Antibody replacements against PurS

The target is phosphoribosylformylglycinamidine synthase subunit PurS from Thermococci: MKWKVKVIVRLKEGLNDPEGRVIGNALKNLGFSVENLRVPKYFEFELESERPEEEVEEMCRKLLANPLIHEWEYSIEPVS

The starting antibody Fv has heavy (HC) and light (LC) chains, each numbered sequentially: VH: QITLKESGPTLVKPTQTLTLTCTVSGFSLTDYPVHWIRQPPGKALEWLGVIDWEDNKAYNAAFMSRLTITKDNSKNQVVLTMNNMDPVDTATYYCARDYDPDFDLAYWGQGTLVTVSS VL: DIQMTQSPSSLSASVGDRVTITCKASQDILKYLAWYQQKPGKAPKLLIYDASNRQTGVPDRFSGSGYGTDFTFTISSLQPEDIATYFCQQQRMFPFTFGQGTKLEIK

Predicted starting complex, target first:
Amino acid sequence: MKWKVKVIVRLKEGLNDPEGRVIGNALKNLGFSVENLRVPKYFEFELESERPEEEVEEMCRKLLANPLIHEWEYSIEPVS
Amino acid sequence: QITLKESGPTLVKPTQTLTLTCTVSGFSLTDYPVHWIRQPPGKALEWLGVIDWEDNKAYNAAFMSRLTITKDNSKNQVVLTMNNMDPVDTATYYCARDYDPDFDLAYWGQGTLVTVSS
Amino acid sequence: DIQMTQSPSSLSASVGDRVTITCKASQDILKYLAWYQQKPGKAPKLLIYDASNRQTGVPDRFSGSGYGTDFTFTISSLQPEDIATYFCQQQRMFPFTFGQGTKLEIK
Repeated sequence: MKWKVKVIVRLKEGLNDPEGRVIGNALKNLGFSVENLRVPKYFEFELESERPEEEVEEMCRKLLANPLIHEWEYSIEPVS
Repeated sequence: QITLKESGPTLVKPTQTLTLTCTVSGFSLTDYPVHWIRQPPGKALEWLGVIDWEDNKAYNAAFMSRLTITKDNSKNQVVLTMNNMDPVDTATYYCARDYDPDFDLAYWGQGTLVTVSS
Repeated sequence: DIQMTQSPSSLSASVGDRVTITCKASQDILKYLAWYQQKPGKAPKLLIYDASNRQTGVPDRFSGSGYGTDFTFTISSLQPEDIATYFCQQQRMFPFTFGQGTKLEIK
């Protein structure tokens, strides 16, 4: 069965996001009142699987994210 | 052969800082996370924290204010530092490694009993 | 924090009996549940990971099942050397949390 998968990977609350800090500071220098800018990673792909939720969780734990510092969310919908 | 061994003091006075060293063999600290777990006498295991190959850390919030985990890859050592020890912190302290980077704690040290008393 | 509740707290059975221990998680942990055996004075020994997979070298009389919040550990034919305390542990989210344990004795 084929699935459309979308994954968002975010740093856990309170952890430093170096890219977010650089971009946020650059926006402040341009005059925008920006605070706490974060830069999550986003993945979208098709997956052929009989157990898509289990497999997507494995992908996140093993490669797409680091469980020590990240949280992730995903949606899984059939491709029709 | 994969081994882990805890070392450090077995008796600590209240308010003192505990420092325990986990010495590893048969694998590299650049490849695997190492966890610290403790077990108070007759009680359940308590997960304390973990350090990974890139020095990322996660701590149990209950201990976070007093707990530091560090490592030295060249010495094959992971160090637990716990400040302001109290008699309730009396426990056997273990270091452990997963079977595959997957958090299945298949490899444990023998543990070291740390007693906190006057 | 995800709480892990084991049942029963203690159990007495005869050699050859089928033994069942259950573990409930306070939140969905998918398959990320491990079972450990601990003998007095020793470190825990991993028996089952990912709810149902036996660790290398673990006899096939030990098995696990479950998904989500309800998990079962079974010893199909109890042996004298199985006297120990058994713990479940969730591995989905930090802090990893352990059940309070089930003390198993032989009649």

All structures and effects on binding are computed, not measured.

Q: LC L30 rests against target E57. What does LC L30F do?

A: Predicted affinity is about unchanged. The ring also reaches target E53, apparently to little benefit. The starting design remains the parent, the best design so far, which only an improvement displaces.

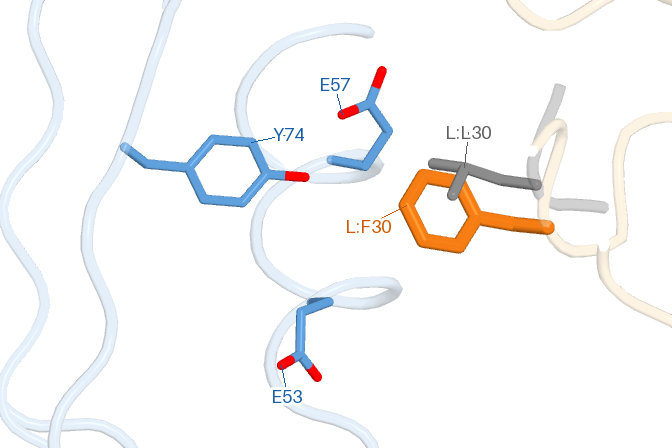
LC L30F near target E53, E57 and Y74, with the old side chain gray, the new one orange and target residues blue. Here and below, any dashes link polar atoms that lie close in one sampled model; the text counts only contacts that most of the models share.

Q: HC D52 hydrogen-bonds to target N66 and touches L68. How does HC D52M fare?

A: It is predicted to weaken binding. The variant cannot be placed reliably on the target, perhaps because methionine cannot reproduce the carboxylate's hydrogen bond.

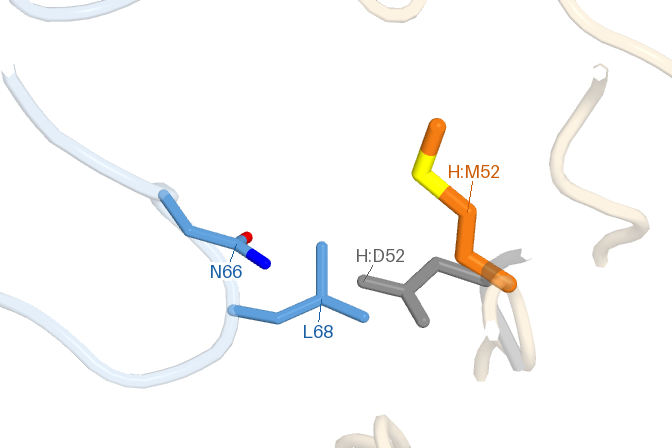
HC D52M, overlaid on the parent's pose, with target N66 and L68.

Q: HC A58 touches target L68, HC F103 covers target P67 and L68, and LC Q91 has a backbone hydrogen bond with target R61. What follows from HC A58V/HC F103G/LC Q91Y?

A: Predicted affinity falls. No dependable complex emerges, so the contacts cannot show which replacement is responsible.

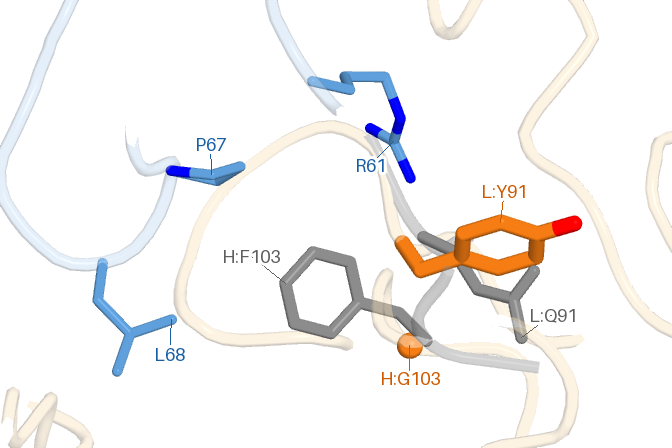
HC F103G/LC Q91Y, overlaid on the parent's pose, with target R61, P67 and L68.

Q: HC D102 lies near target E58, and both are negative. What is the effect of HC D102Q?

A: It is predicted to be harmless, without a gain. Glutamine removes the like-charge pairing and touches target K62, while HC F103 reaches target R61. The repulsion probably costs little.

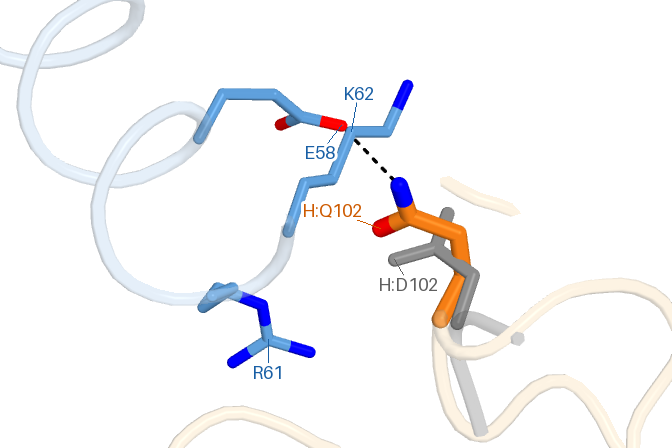
HC D102Q beside target E58, R61 and K62.

Q: HC F103 meets target P67 and L68, LC S52 has no stable contact, and LC Q91 bonds to target R61. What about HC F103G/LC S52T/LC Q91Y?

A: Predicted affinity holds level. Neither glycine nor threonine engages the target, and tyrosine keeps the backbone bond. The phenyl ring seems dispensable here, which casts suspicion on HC A58V in the earlier combination, without isolating it.

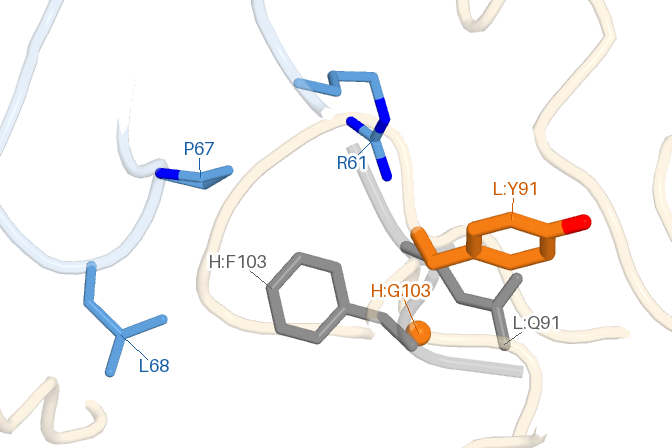
HC F103G/LC Q91Y with target R61, P67 and L68.

Q: HC P33 makes no lasting contact with the target. What does HC P33R bring?

A: It is predicted to improve binding, and this variant becomes the parent. Arginine only grazes target L68, while HC P101 now meets target K62. The benefit may be indirect, through a shift in the HC loops.

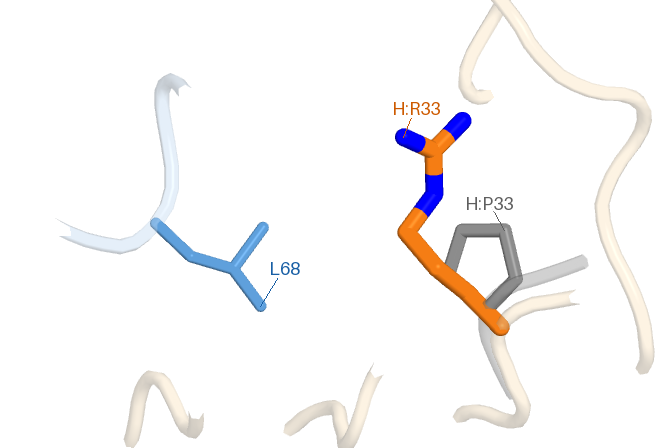
HC P33R near target L68.

Q: LC Q91 has a backbone hydrogen bond with target R61. What does LC Q91Y do alone?

A: Predicted binding stays much the same. The bond persists, as is plausible for an interaction made through the main chain.

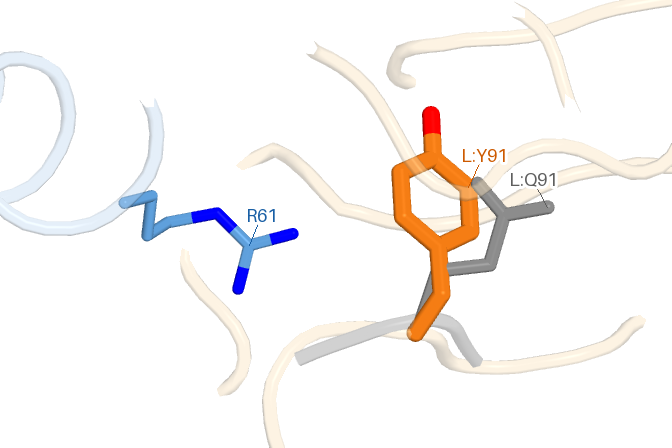
LC Q91Y beside target R61.

Q: HC D52 bonds to target N66 and lies against L68. What happens with HC D52V?

A: Predicted affinity falls sharply, and the binding geometry becomes uncertain. Valine, like methionine, is nonpolar, again suggesting that target N66 needs a hydrogen-bonding partner.

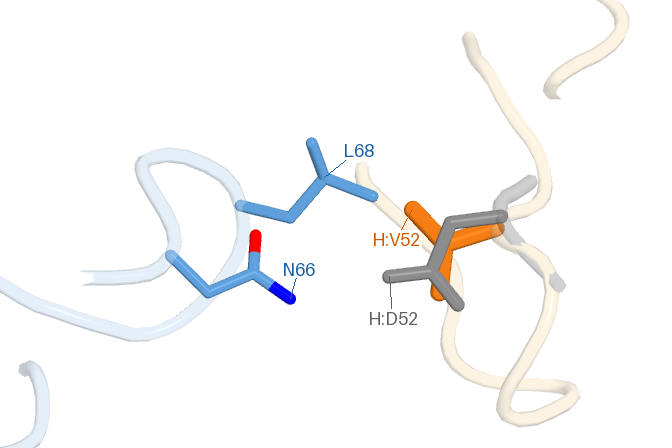
HC D52V, overlaid on the parent's pose, with target N66 and L68.

Q: HC K57 just brushes target L68. How does HC K57Y compare?

A: There is no clear change in predicted affinity. Tyrosine is equally peripheral, so this side chain probably matters little.

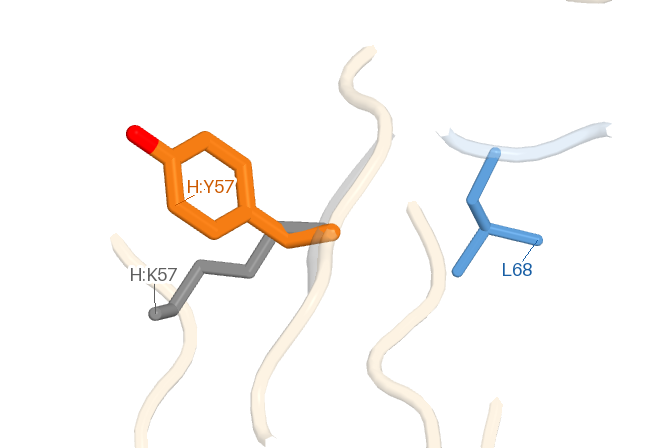
HC K57Y near target L68.

Q: With HC R33 now in the parent, what comes of HC D52M, at the position facing target N66 and L68?

A: It is predicted to impair binding severely, again with no trustworthy placement. The arginine apparently cannot compensate for losing the aspartate.

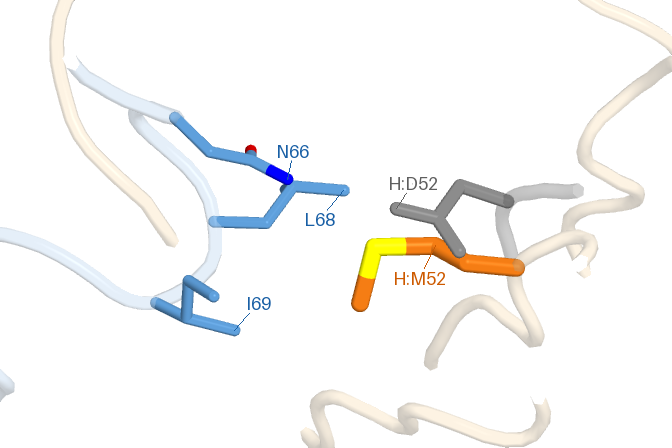
HC D52M with target N66, L68 and I69.

Q: HC F103 contacts target P67 and L68, LC L30 touches target E57, and LC Q91 bonds to target R61. What does HC F103V/LC L30H/LC Q91D do?

A: The combination is predicted to be harmful. Valine leaves target P67 and L68 and only skims R61, histidine still touches target E57, and aspartate adds a salt bridge to target R61 while keeping the backbone bond. The cause is unresolved, but a new charge pair does not ensure a net gain.

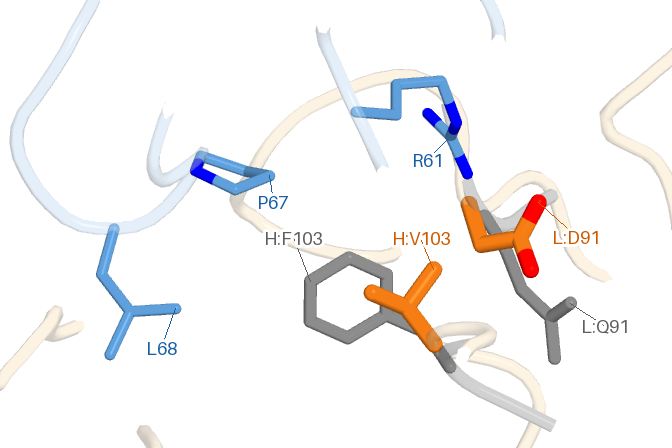
HC F103V/LC Q91D with target R61, P67 and L68.

Q: LC L30 leans on target E57. What about LC L30M?

A: Predicted affinity rises, making this variant the parent. Methionine spans target E54 and E57. Its flexible, unbranched chain may follow the glutamates' carbon stems better than leucine or a rigid ring.

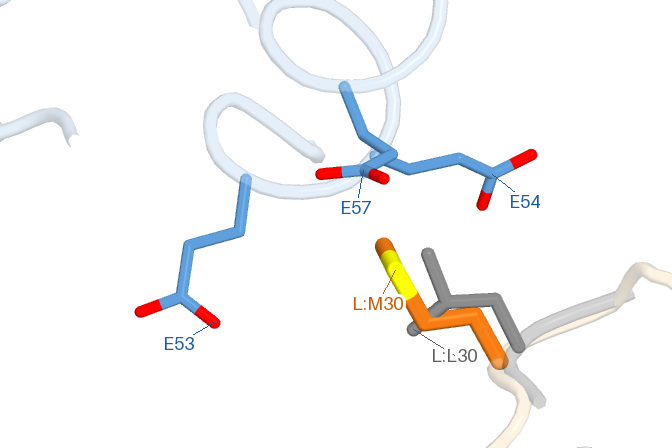
LC L30M beside target E53, E54 and E57.

Q: LC Y32 now lies against target E57, E58 and R61 and hydrogen-bonds to E58. How does LC Y32L fare?

A: It is predicted to weaken binding. Leucine retains only target R61. LC K31 also loses its packing and salt bridge with target E58, and LC R92 its backbone bond with target R61. Tyrosine probably supports its neighbors as well as contacting the helix itself.

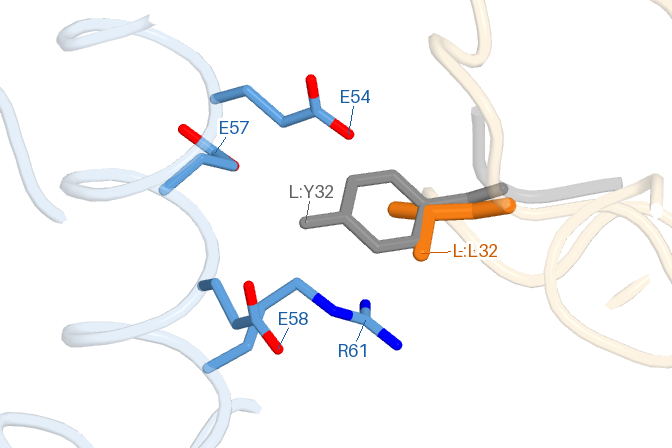
LC Y32L with target E54, E57, E58 and R61.

Q: LC M30 spans target E54 and E57. What follows from LC M30Y?

A: Predicted affinity falls. Tyrosine keeps only target E57. Framework LC Y67 gains packing and a hydrogen bond with target E54, but LC K31 and LC Y32 lose contacts with target E58. As with phenylalanine, a ring seems to miss methionine's fit.

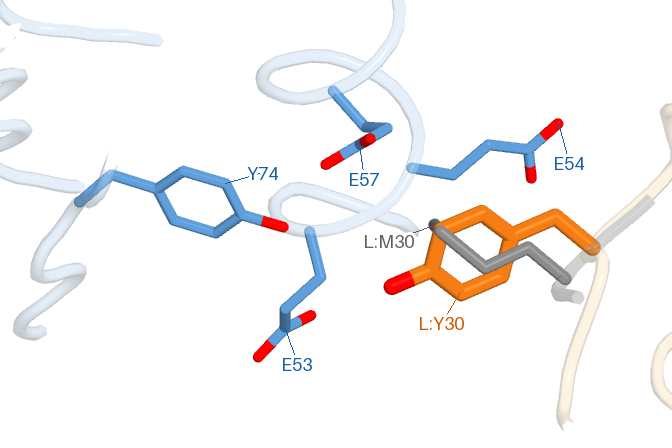
LC M30Y with target E53, E54, E57 and Y74.

Q: LC Q55 has no persistent target contact. What does LC Q55F do?

A: It is predicted to be harmless but no better, probably because phenylalanine does not engage the target either.

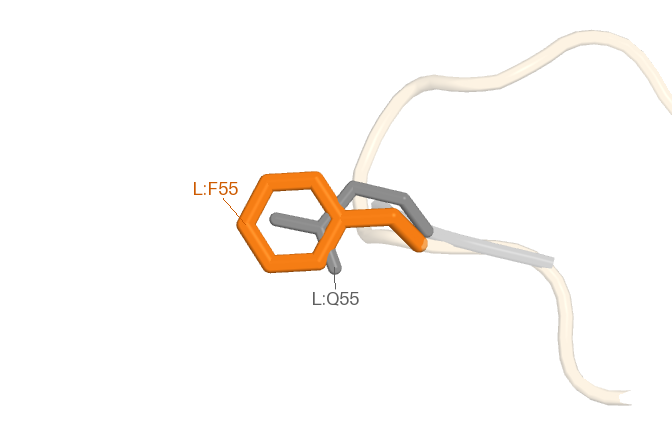
LC Q55F, with no target residue near enough to draw.

Q: HC P101 touches target K62, LC Q55 has no stable contact, and LC Q91 bonds to target R61. What comes of HC P101N/LC Q55F/LC Q91Y?

A: Together they are predicted to strengthen binding, and all three enter the parent. Asparagine hydrogen-bonds to the backbone of target K62, and HC D100 gains a backbone bond with that lysine. LC F55 stays out of contact and LC Y91 keeps its bond. LC Y67 takes over from LC K31 at target E54, and LC K31 stops packing against target E58.

Both LC replacements look neutral alone, so HC P101N is the likeliest contributor, though it is not tested separately. Removing proline may let the loop adjust while adding a polar partner.

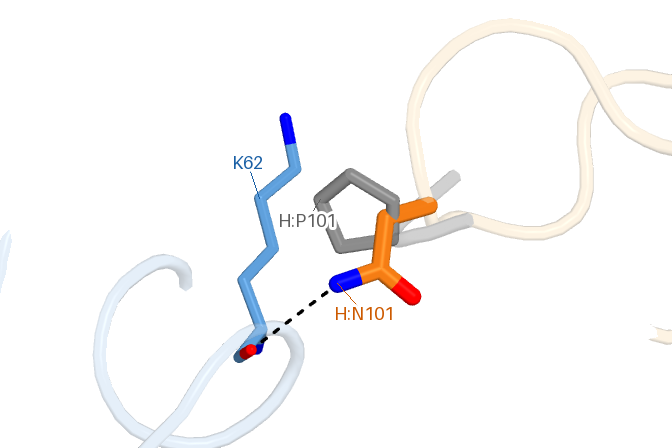
HC P101N beside target K62.

Q: HC D100 has a backbone bond and a salt bridge with target K62, LC M30 spans target E54 and E57, and LC K31 pairs with target E58. What does HC D100W/LC M30Y/LC K31Y do?

A: Predicted affinity falls steeply. Tryptophan makes no stable contact, and LC Y30 keeps only target E57. HC N101 loses its bond to target K62, and LC Y32 its contact with target E57. LC Y31 touches target E54 and hydrogen-bonds to E58, and LC Y67 bonds to target E54, but these gains apparently cannot offset the lost salt bridges. LC M30Y is unfavorable alone, and the shares of the other replacements cannot be separated.

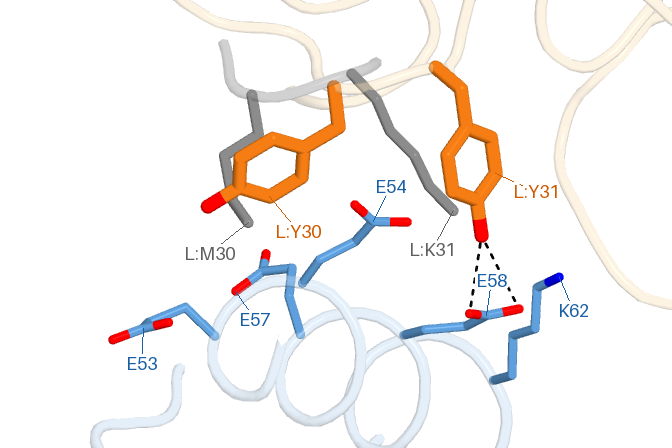
LC M30Y/LC K31Y with target E53, E54, E57, E58 and K62.

The best design carries HC P33R/HC P101N/LC L30M/LC Q55F/LC Q91Y. Its predicted binding is far better than the starting design's, and its interface is modelled with moderate confidence.

Its sequence is: VH: QITLKESGPTLVKPTQTLTLTCTVSGFSLTDYRVHWIRQPPGKALEWLGVIDWEDNKAYNAAFMSRLTITKDNSKNQVVLTMNNMDPVDTATYYCARDYDNDFDLAYWGQGTLVTVSS VL: DIQMTQSPSSLSASVGDRVTITCKASQDIMKYLAWYQQKPGKAPKLLIYDASNRFTGVPDRFSGSGYGTDFTFTISSLQPEDIATYFCQQYRMFPFTFGQGTKLEIK

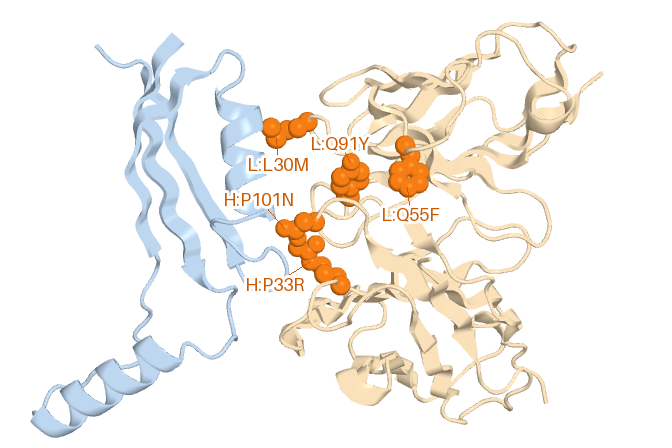
The final complex, with the target pale blue, the binder pale orange and side chains that differ from the start as orange spheres.

At the target's loop, the predictions favor aspartate at HC 52 to bond with target N66. Around it, HC V50, HC N56, HC A58, HC F103 and LC F94 pack against target L68, although the HC F103 ring appears expendable. Arginine is preferred to proline at HC 33, perhaps indirectly.

Along the target's charged helix, they favor flexible methionine at LC 30 over target E54 and E57, and tyrosine at LC 32 against target E57 and R61. With less direct support, they favor lysine at LC 31 opposite target E58, and acidic HC D100 with polar HC N101 at target K62. LC 91 and LC 92 engage target R61 through backbone bonds, with glutamine or tyrosine acceptable at LC 91.

The predictions argue against nonpolar replacements at HC 52, leucine at LC 32 and tyrosine at LC 30, especially when bulky aromatics also displace the charged partners of target E58 and K62.